Designing a minibinder against a YbjN domain-containing protein

The surface that the binder covered ran from a group of helices, across several loops, onto a stretch of strands, mixing oily patches with charged side chains. It belonged to a YbjN domain-containing protein from Streptosporangiales.

The target sequence, possibly one domain of that protein: MSAAADVVEAALKSAEVDYEQPRPGAFLARLPGQHKLATMTWLIVGDRVLHIEAFFCRQPDENHAEFYRWLLTRNGSMYGVRFALDSVGDVYLVGRLPLAAVSEEEIDRLLGCVLTYSDESFDKALELGFASSIRREWDWRVKRGESLANLRAFARFADPENR

The starting binder, 64 residues long: NIKEYVKEYLEEFGDPDDYKDIFEIIAFYYKSKGFSDEKIKMLIWEYNFMGYSELKKLFFDDDQ

Folding the sequences together gives this model.
Amino acid sequence: MSAAADVVEAALKSAEVDYEQPRPGAFLARLPGQHKLATMTWLIVGDRVLHIEAFFCRQPDENHAEFYRWLLTRNGSMYGVRFALDSVGDVYLVGRLPLAAVSEEEIDRLLGCVLTYSDESFDKALELGFASSIRREWDWRVKRGESLANLRAFARFADPENR
Amino acid sequence: NIKEYVKEYLEEFGDPDDYKDIFEIIAFYYKSKGFSDEKIKMLIWEYNFMGYSELKKLFFDDDQ
Repeated sequence: MSAAADVVEAALKSAEVDYEQPRPGAFLARLPGQHKLATMTWLIVGDRVLHIEAFFCRQPDENHAEFYRWLLTRNGSMYGVRFALDSVGDVYLVGRLPLAAVSEEEIDRLLGCVLTYSDESFDKALELGFASSIRREWDWRVKRGESLANLRAFARFADPENR
Repeated sequence: NIKEYVKEYLEEFGDPDDYKDIFEIIAFYYKSKGFSDEKIKMLIWEYNFMGYSELKKLFFDDDQ
């Protein structure tokens, strides 16, 4: 285990983040948010860089051009991490930090950024890319008498009385 | 009760791939962490916006 891995683990412990280390130098952290309850974030110590990779959402069902344009626009104001697509079109927040810059302070800052950008972007991203699925979910929950608490942000387009 | 919820959720929203086994494991995982059924239902909805391959990486595979 490298010295950088020790710093990453110390930062995770100091931030009281729920994490696992499934293999030496590879940390999986669960960042709790208000809108996105679980942002699953990899921090992986490589040869020259620390890789940060947080899953955001699968490729959108619809409205692809607007969805991707909005994510690209978000990137322009973000620190240390950016929205990116993988080879199958799933959306991540990704970053690379040179090992020379790895410190508890910078790791804490980057974790805060990942959480904030993920949490603040989630509802809008879902509205843009998954509106039909959200409408179906709303209707299904109403039919079953299930809570709509985490769908309230979508009421303007999902509630039949607003459509 | 949460097991019945998962079954019915996947009947309505499930991918043709076999998501039902993994969502039951997710529900069990969070229940063992002390999460309420209400919060687990929110997480199931949230995890439905993940791909099956990514869910497998998170809950079954760590580096294999």

Every structure and binding outcome here came from computation, and none from measurement.

The binder's first helix lay along the target's Arg136, Glu137 and Trp140, and its second reached Asp18 and Arg30. Its third met the target's Leu37, Phe122 and Leu126, and its fourth rested on the strands. A script chose the substitutions, and each mutant was built on and compared with the best design so far, the current lead.

Mutant 1. Should the binder carry aspartate in place of Glu8 and isoleucine in place of Trp45, the prediction ran, its affinity would fall sharply. No reliable binding position emerged. In the first helix, Glu8 had formed a salt bridge with the target's Arg144; in the third, Trp45 had nestled among the target's Leu126, Glu137, Leu151 and Phe154. Isoleucine was plausibly too small for that space, although neither substitution was tested alone.

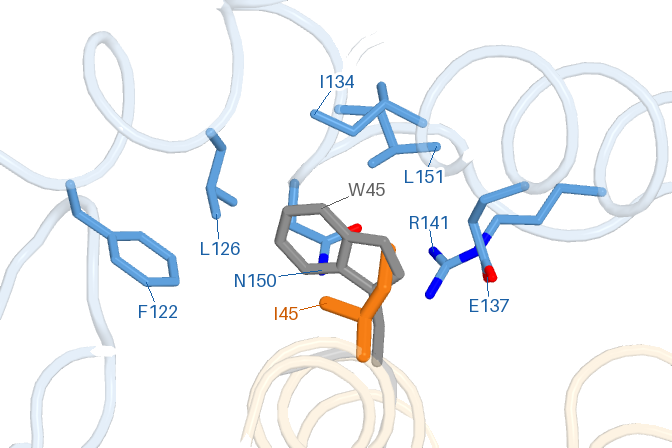
Isoleucine in place of Trp45 near the target's Leu126, Glu137 and Leu151, with the old side chain gray, the new one orange and target residues blue. These views use one predicted model apiece and draw its polar contacts as dashes; only those that persist from model to model count as bonds in the text.

Mutant 2. The predicted binding verdict on arginine in place of Lys33 and leucine in place of Met50: worsened. Arginine, in the second helix, preserved the salt bridge to the target's Asp18. Leucine, in the loop after the third helix, still leaned on the target's Phe55. The contacts did not explain the decline.

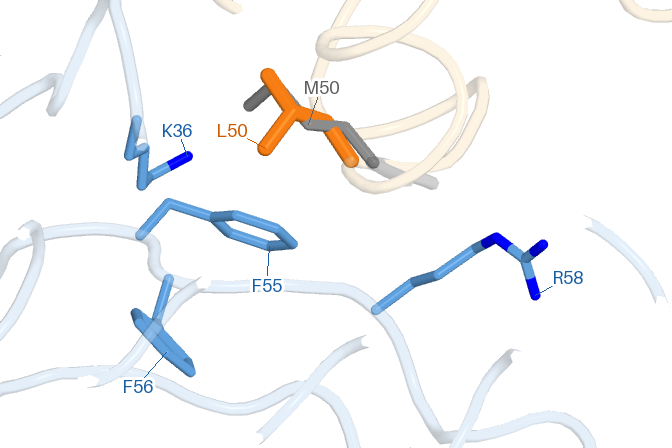
Leucine in place of Met50, beside the target's Phe55 and Arg58.

Mutant 3. Modelled binding with arginine in place of Lys41 and histidine in place of Phe49 worsened greatly, and the binder could not be placed with confidence. From the third helix, Lys41 had paired with the target's Glu146, while Phe49 had covered the target's Leu126 and Phe130 and bonded backbone to backbone with its Arg58. Arginine kept the charge, so polar histidine on an oily patch seemed the likelier cause.

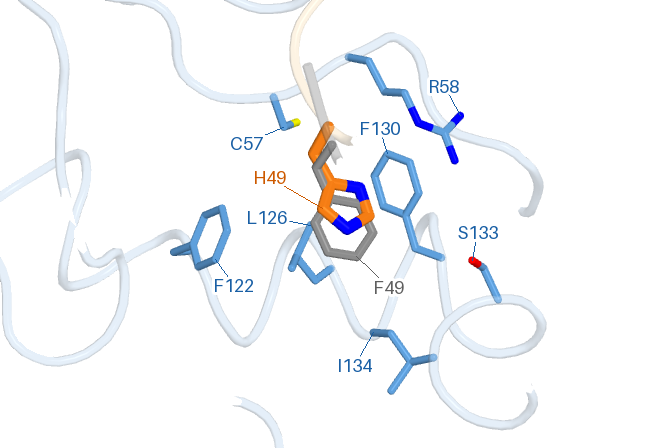
Histidine in place of Phe49, with the target's Arg58, Leu126 and Phe130.

Mutant 4. What tryptophan in place of both Glu12 and Phe35 did, basically, was reduce predicted binding steeply. In the first helix, Trp12 spread over the target's Asp139, Trp140 and Lys143 but gave up a salt bridge to its Arg136. In a loop, Trp35 only grazed the target's Arg30, where phenylalanine had rested, and the binder's Lys33 lost its salt bridge. Perhaps the bulky rings disturbed the fit.

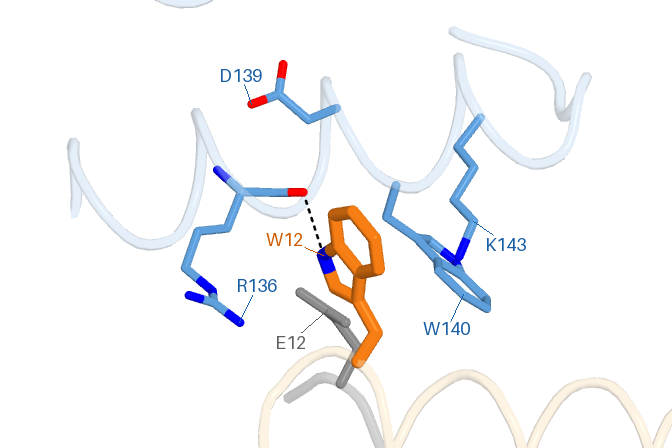
Tryptophan in place of Glu12, among the target's Arg136, Asp139, Trp140 and Lys143.

Mutant 5. Should the binder carry aspartate in place of Glu8 and serine in place of Asn48, its affinity was expected to rise. This mutant became the current lead. Asp8 kept the salt bridge to the target's Arg144, and Ser48, in the third helix, kept a backbone hydrogen bond to the target's Arg58, leaving the gain unexplained. Aspartate's presence here did suggest that losing Trp45 had sunk the first mutant.

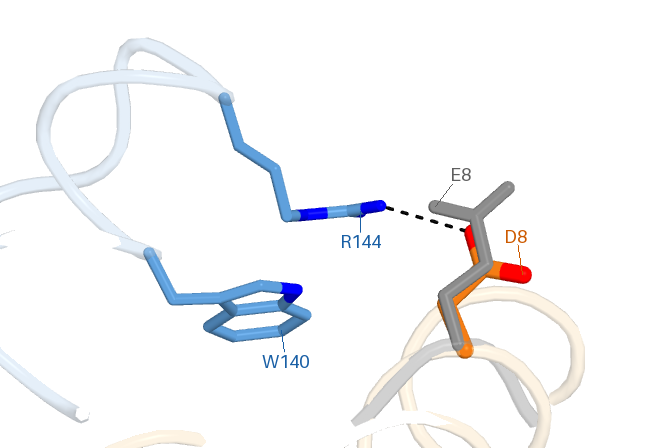
Aspartate in place of Glu8, near the target's Trp140 and Arg144.

Mutant 6. The computed verdict on leucine in place of Tyr9 and aspartate in place of Phe13: binding much worsened. Both first-helix rings had lain against the target's Glu137 and Trp140, with Tyr9 hydrogen bonding to that glutamate. Their replacements hardly reached the target. Losing aromatic surface probably hurt, as might putting an acid near the target's Glu137.

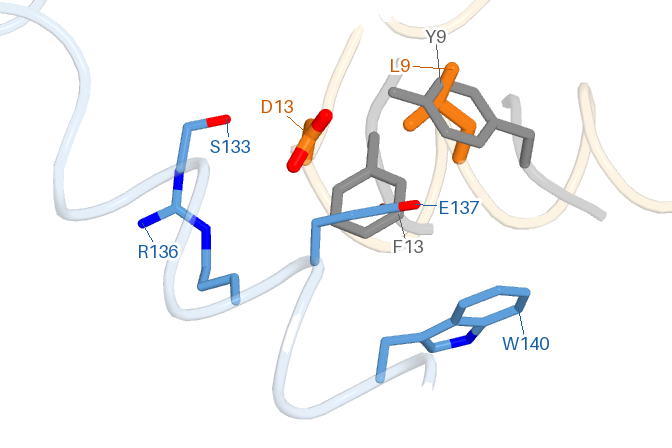
Leucine in place of Tyr9 and aspartate in place of Phe13, with the target's Arg136, Glu137 and Trp140.

Mutant 7. Predicted binding with alanine in place of Met50 and proline in place of Asp61 improved, and both joined the current lead. Alanine still reached the target's Phe55. In the binder's tail, aspartate had merely brushed the target's Pro22, whereas proline settled against it and the target's Trp42. A nonpolar ring plausibly suited those neighbors, but the credit could not be divided.

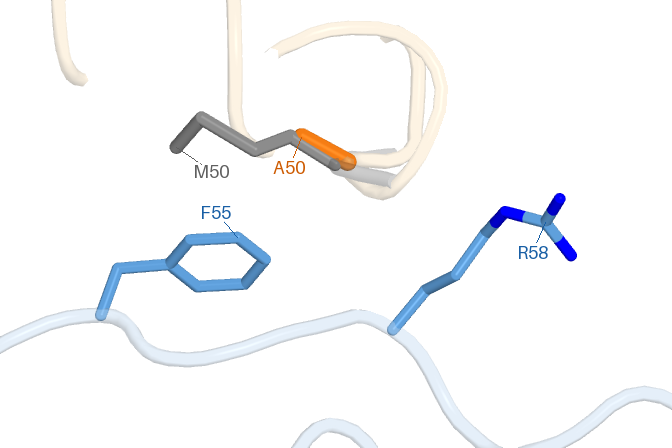
Alanine in place of Met50, beside the target's Phe55 and Arg58.

Mutant 8. What tyrosine in place of Phe13 and threonine in place of Ala50 did was reduce modelled binding. Tyr13 left the target's Trp140 and hydrogen bonded to its Glu137, while the binder's Tyr9 lost hold of that glutamate, as though the tyrosines competed. Threonine still met the target's Phe55, although, like leucine earlier, its branched shape may have fitted less well.

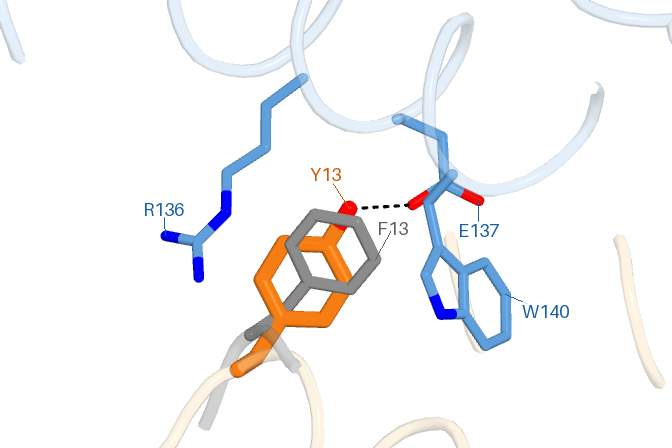
Tyrosine in place of Phe13, facing the target's Arg136, Glu137 and Trp140.

Mutant 9. Should the binder carry serine in place of Gly51 and tyrosine in place of Pro61, its affinity was predicted to rise, and the current lead took on both. Gly51, in a loop, had scarcely met the target; serine offered a hydrogen bond to the target's Asp90. Tyrosine kept the target's Pro22 and Trp42 and extended to its Leu28. Either the new bond or the broader ring could have helped.

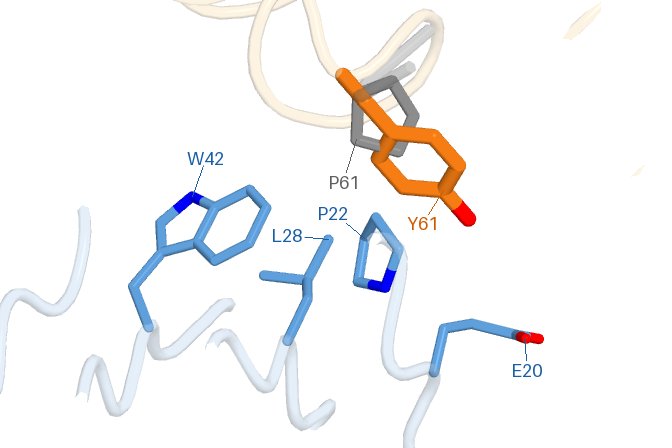
Tyrosine in place of Pro61, with the target's Pro22, Leu28 and Trp42.

Mutant 10. The modelled binding verdict on serine in place of Leu43 and arginine in place of Tyr61: worsened. Serine, in the third helix, nearly lost leucine's contact with the target's Leu37. Arginine gained a salt bridge to the target's Glu20 and stayed on its Trp42, but let go of its Pro22 and Leu28. The charge pair apparently did not repay the lost nonpolar contact.

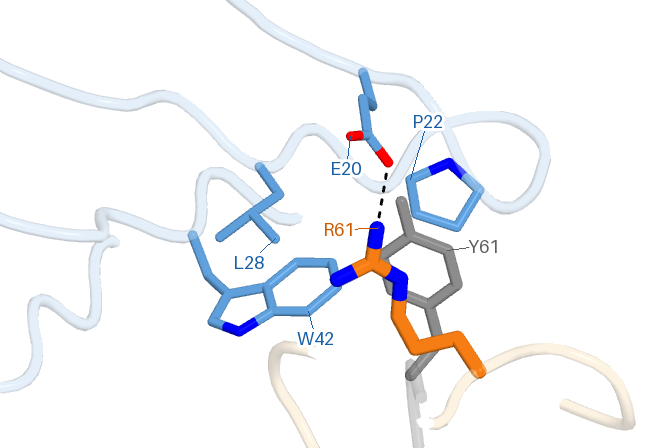
Arginine in place of Tyr61, with the target's Glu20, Pro22, Leu28 and Trp42.

Mutant 11. Computed binding with phenylalanine in place of Trp45 and glutamine in place of Glu46 held about level, so the current lead stayed. Phenylalanine occupied much the same hydrophobic pocket. Next door, glutamine gave up the salt bridge to the target's Lys36 but still hydrogen bonded to the target's backbone, at His35 and Leu37 instead of Leu37 and Ala38. Each seemed to preserve the essential chemistry.

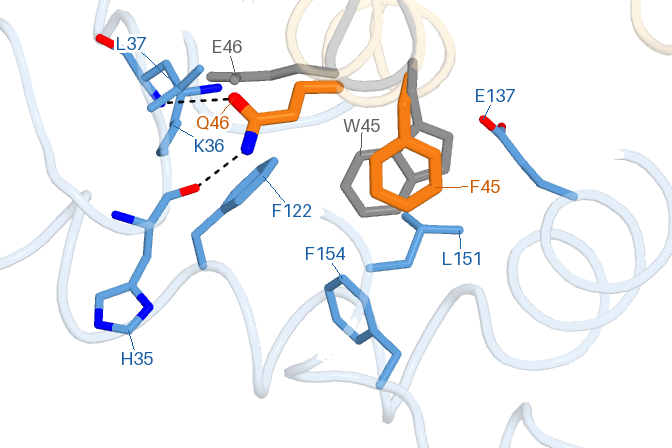
Phenylalanine in place of Trp45 and glutamine in place of Glu46, with the target's Lys36, Leu37, Leu151 and Phe154.

Mutant 12. What glycine in place of Asn1 and glutamate in place of Met42 did, basically, was leave predicted binding as it was. Neither was kept. The binder's first residue had no lasting target contact either way. In the third helix, glutamate retained the target's Asn150 but lost its Leu37, suggesting that this part of methionine's reach was dispensable.

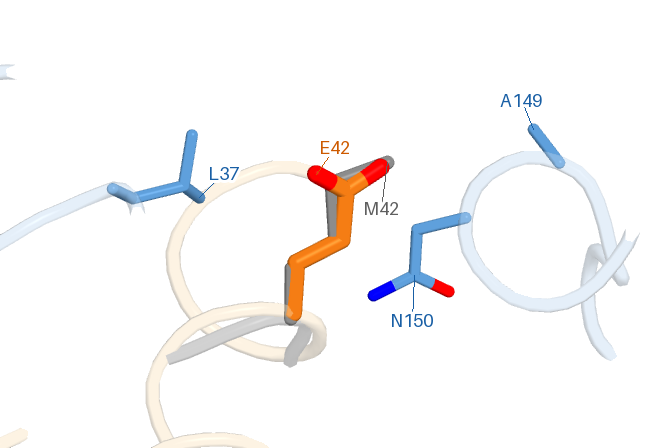
Glutamate in place of Met42, near the target's Leu37, Ala149 and Asn150.

Mutant 13. Should the binder carry alanine in place of Glu12 and methionine in place of Phe13, its affinity was expected to hold roughly steady. The current lead remained. Alanine still touched the target's Trp140, though the backbone hydrogen bond to its Arg136 disappeared. Methionine lay against both residues while losing the target's Glu137, so a flexible nonpolar chain seemed a passable substitute for the ring.

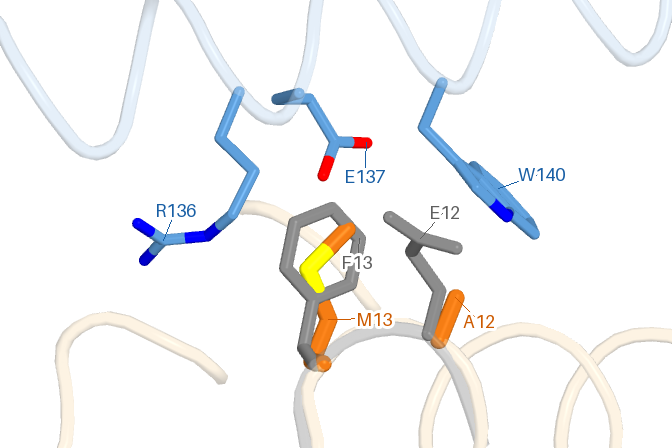
Alanine in place of Glu12 and methionine in place of Phe13, with the target's Arg136, Glu137 and Trp140.

Mutant 14. The predicted verdict on serine in place of Glu12 and arginine in place of Leu58: binding worsened. Serine hydrogen bonded to the target's Trp140, but the bond to its Arg136 went. Arginine, in the fourth helix, kept the target's Leu28 and Met40 and paired with its Glu20, while the binder's Tyr61 slipped off the target's Trp42. A charge on that oily patch may have been costly.

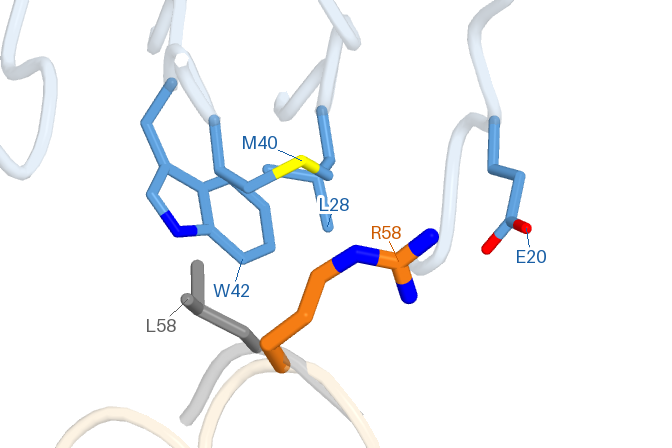
Arginine in place of Leu58, among the target's Glu20, Leu28, Met40 and Trp42.

Mutant 15. Modelled binding with valine in place of both Glu12 and Lys57 held more or less, and neither was carried forward. Val12 reproduced glutamate's contacts with the target's Arg136 and Trp140, the hydrogen bond coming from the binder's backbone. In the fourth helix, Val57 rested on the target's Trp42, which lysine had only skimmed, without evident benefit.

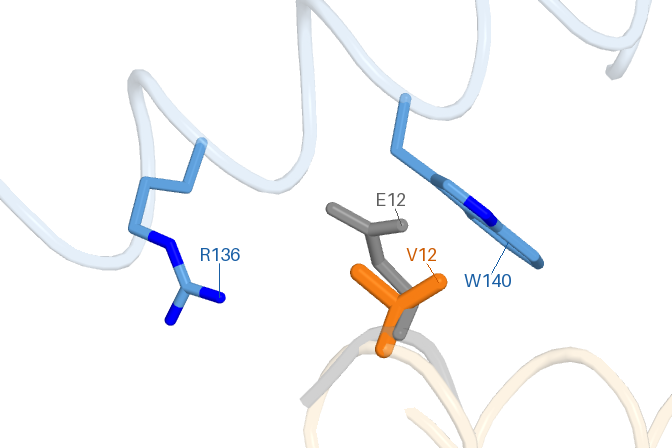
Valine in place of Glu12, beside the target's Arg136 and Trp140.

Mutant 16. What arginine in place of Glu38 and serine in place of Glu46 did was reduce computed binding. Position 38, in the third helix, went from slight contact to nothing lasting. Glu46 had pressed against the target's Lys36, Leu37 and Phe122 and bonded to the nearby backbone. Serine hardly reached that site, making its shortness the likelier cause.

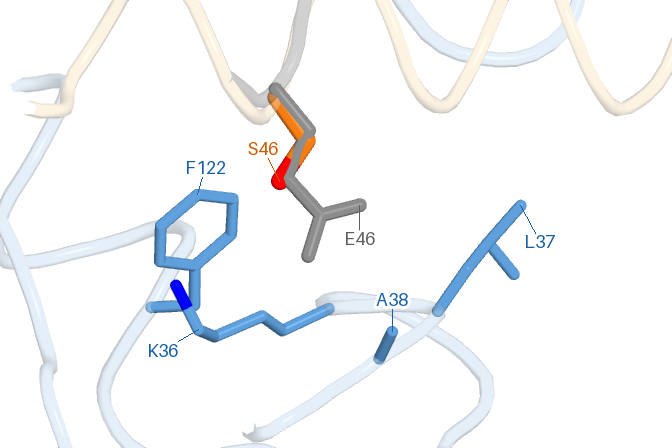
Serine in place of Glu46, with the target's Lys36, Leu37, Ala38 and Phe122.

Mutant 17. Should the binder carry alanine in place of Glu12 and glutamine in place of Glu46, its affinity was predicted to stay about the same. The current lead stood. Alanine again kept the target's Trp140, and glutamine again bonded to the target's backbone and met its Phe122. Set beside serine, this suggested that length and hydrogen bonding mattered more than charge at binder position 46.

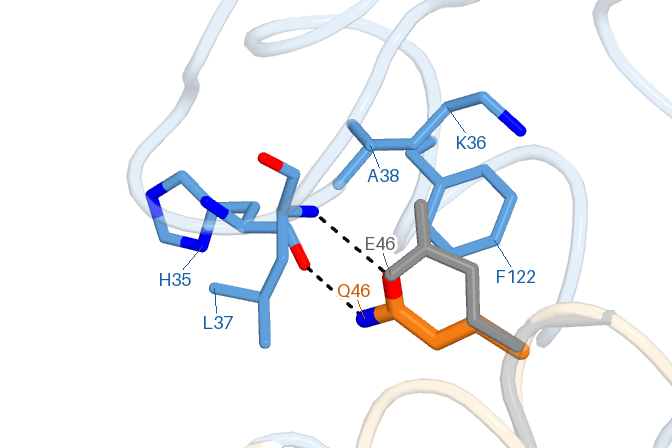
Glutamine in place of Glu46, with the target's His35, Leu37 and Phe122.

Mutant 18. The computed binding verdict on isoleucine in place of Tyr5 and phenylalanine in place of Tyr47: greatly worsened. Isoleucine lost tyrosine's contacts with the target's Trp140 and Glu146, and further along the first helix, Tyr9 came away from the target's Glu137. Phe47, in the third helix, kept the target's Met40 and added its Ala38, so suspicion fell mainly on the loss of Tyr5.

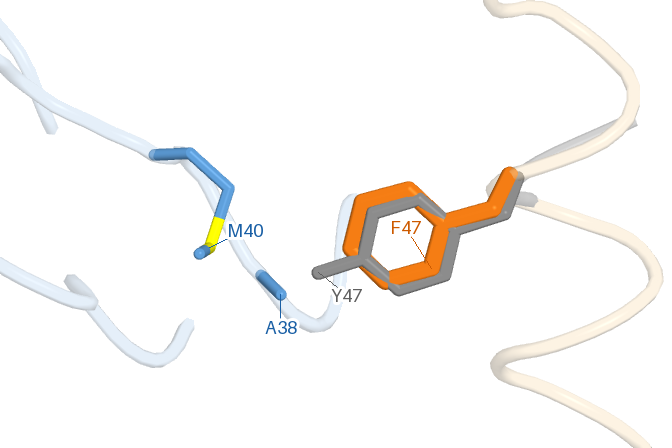
Phenylalanine in place of Tyr47, near the target's Ala38 and Met40.

Mutant 19. Predicted binding with histidine in place of Trp45 and glutamate in place of Phe49 worsened drastically, and no trustworthy arrangement of the complex emerged. The original rings had together covered the target's Leu126, Phe130, Leu151 and Phe154. Burying polar or charged groups there would mean shedding water for little return, a likely reason for the result.

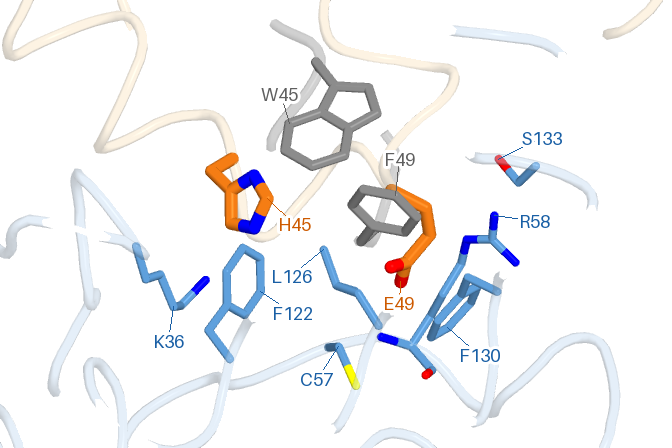
Histidine in place of Trp45 and glutamate in place of Phe49, laid onto the earlier design's pose near the target's Phe122, Leu126 and Phe130.

The best design overall was mutant 9, with a confidently modelled interface and predicted binding far better than at the start. It carried Asp8, Ser48, Ala50, Ser51 and Tyr61.

Its sequence: NIKEYVKDYLEEFGDPDDYKDIFEIIAFYYKSKGFSDEKIKMLIWEYSFASYSELKKLFFYDDQ

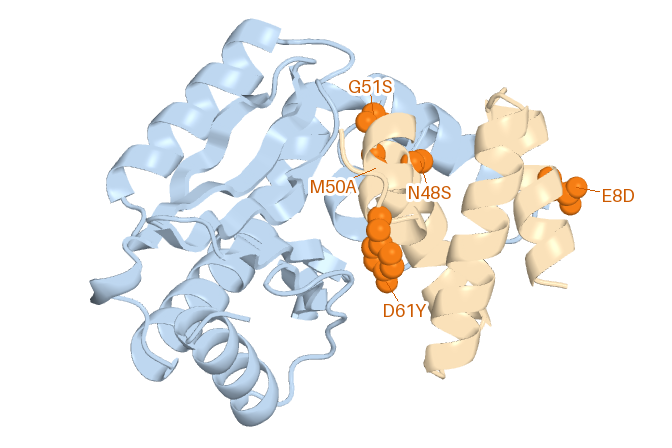
The whole final complex, with the target pale blue, the binder pale orange and side chains that differ from the start as orange spheres.

So what did this target want? Substitutions came in pairs, which left the lessons for single positions as inferences. The predictions favored nonpolar aromatic rings at binder positions 45 and 49, over the patch around the target's Leu126, with glutamate or glutamine at 46 reaching the target's backbone. In the first helix, they favored tyrosines at 5 and 9 and phenylalanine or methionine at 13, gathered around the target's Trp140.

Elsewhere on the binder, they favored aspartate at 8, small residues at 48 and 50, serine at 51 facing the target's Asp90, and leucine at 58 with tyrosine at 61 over the target's Leu28. Position 12 tolerated alanine or valine, though mutants with tryptophan or serine there fared worse. The things to avoid, by these predictions, were polar replacements for the central rings, small aliphatic replacements for Tyr5, Tyr9 or Trp45, a short side chain at 46, and new salt bridges bought at the expense of nonpolar contact.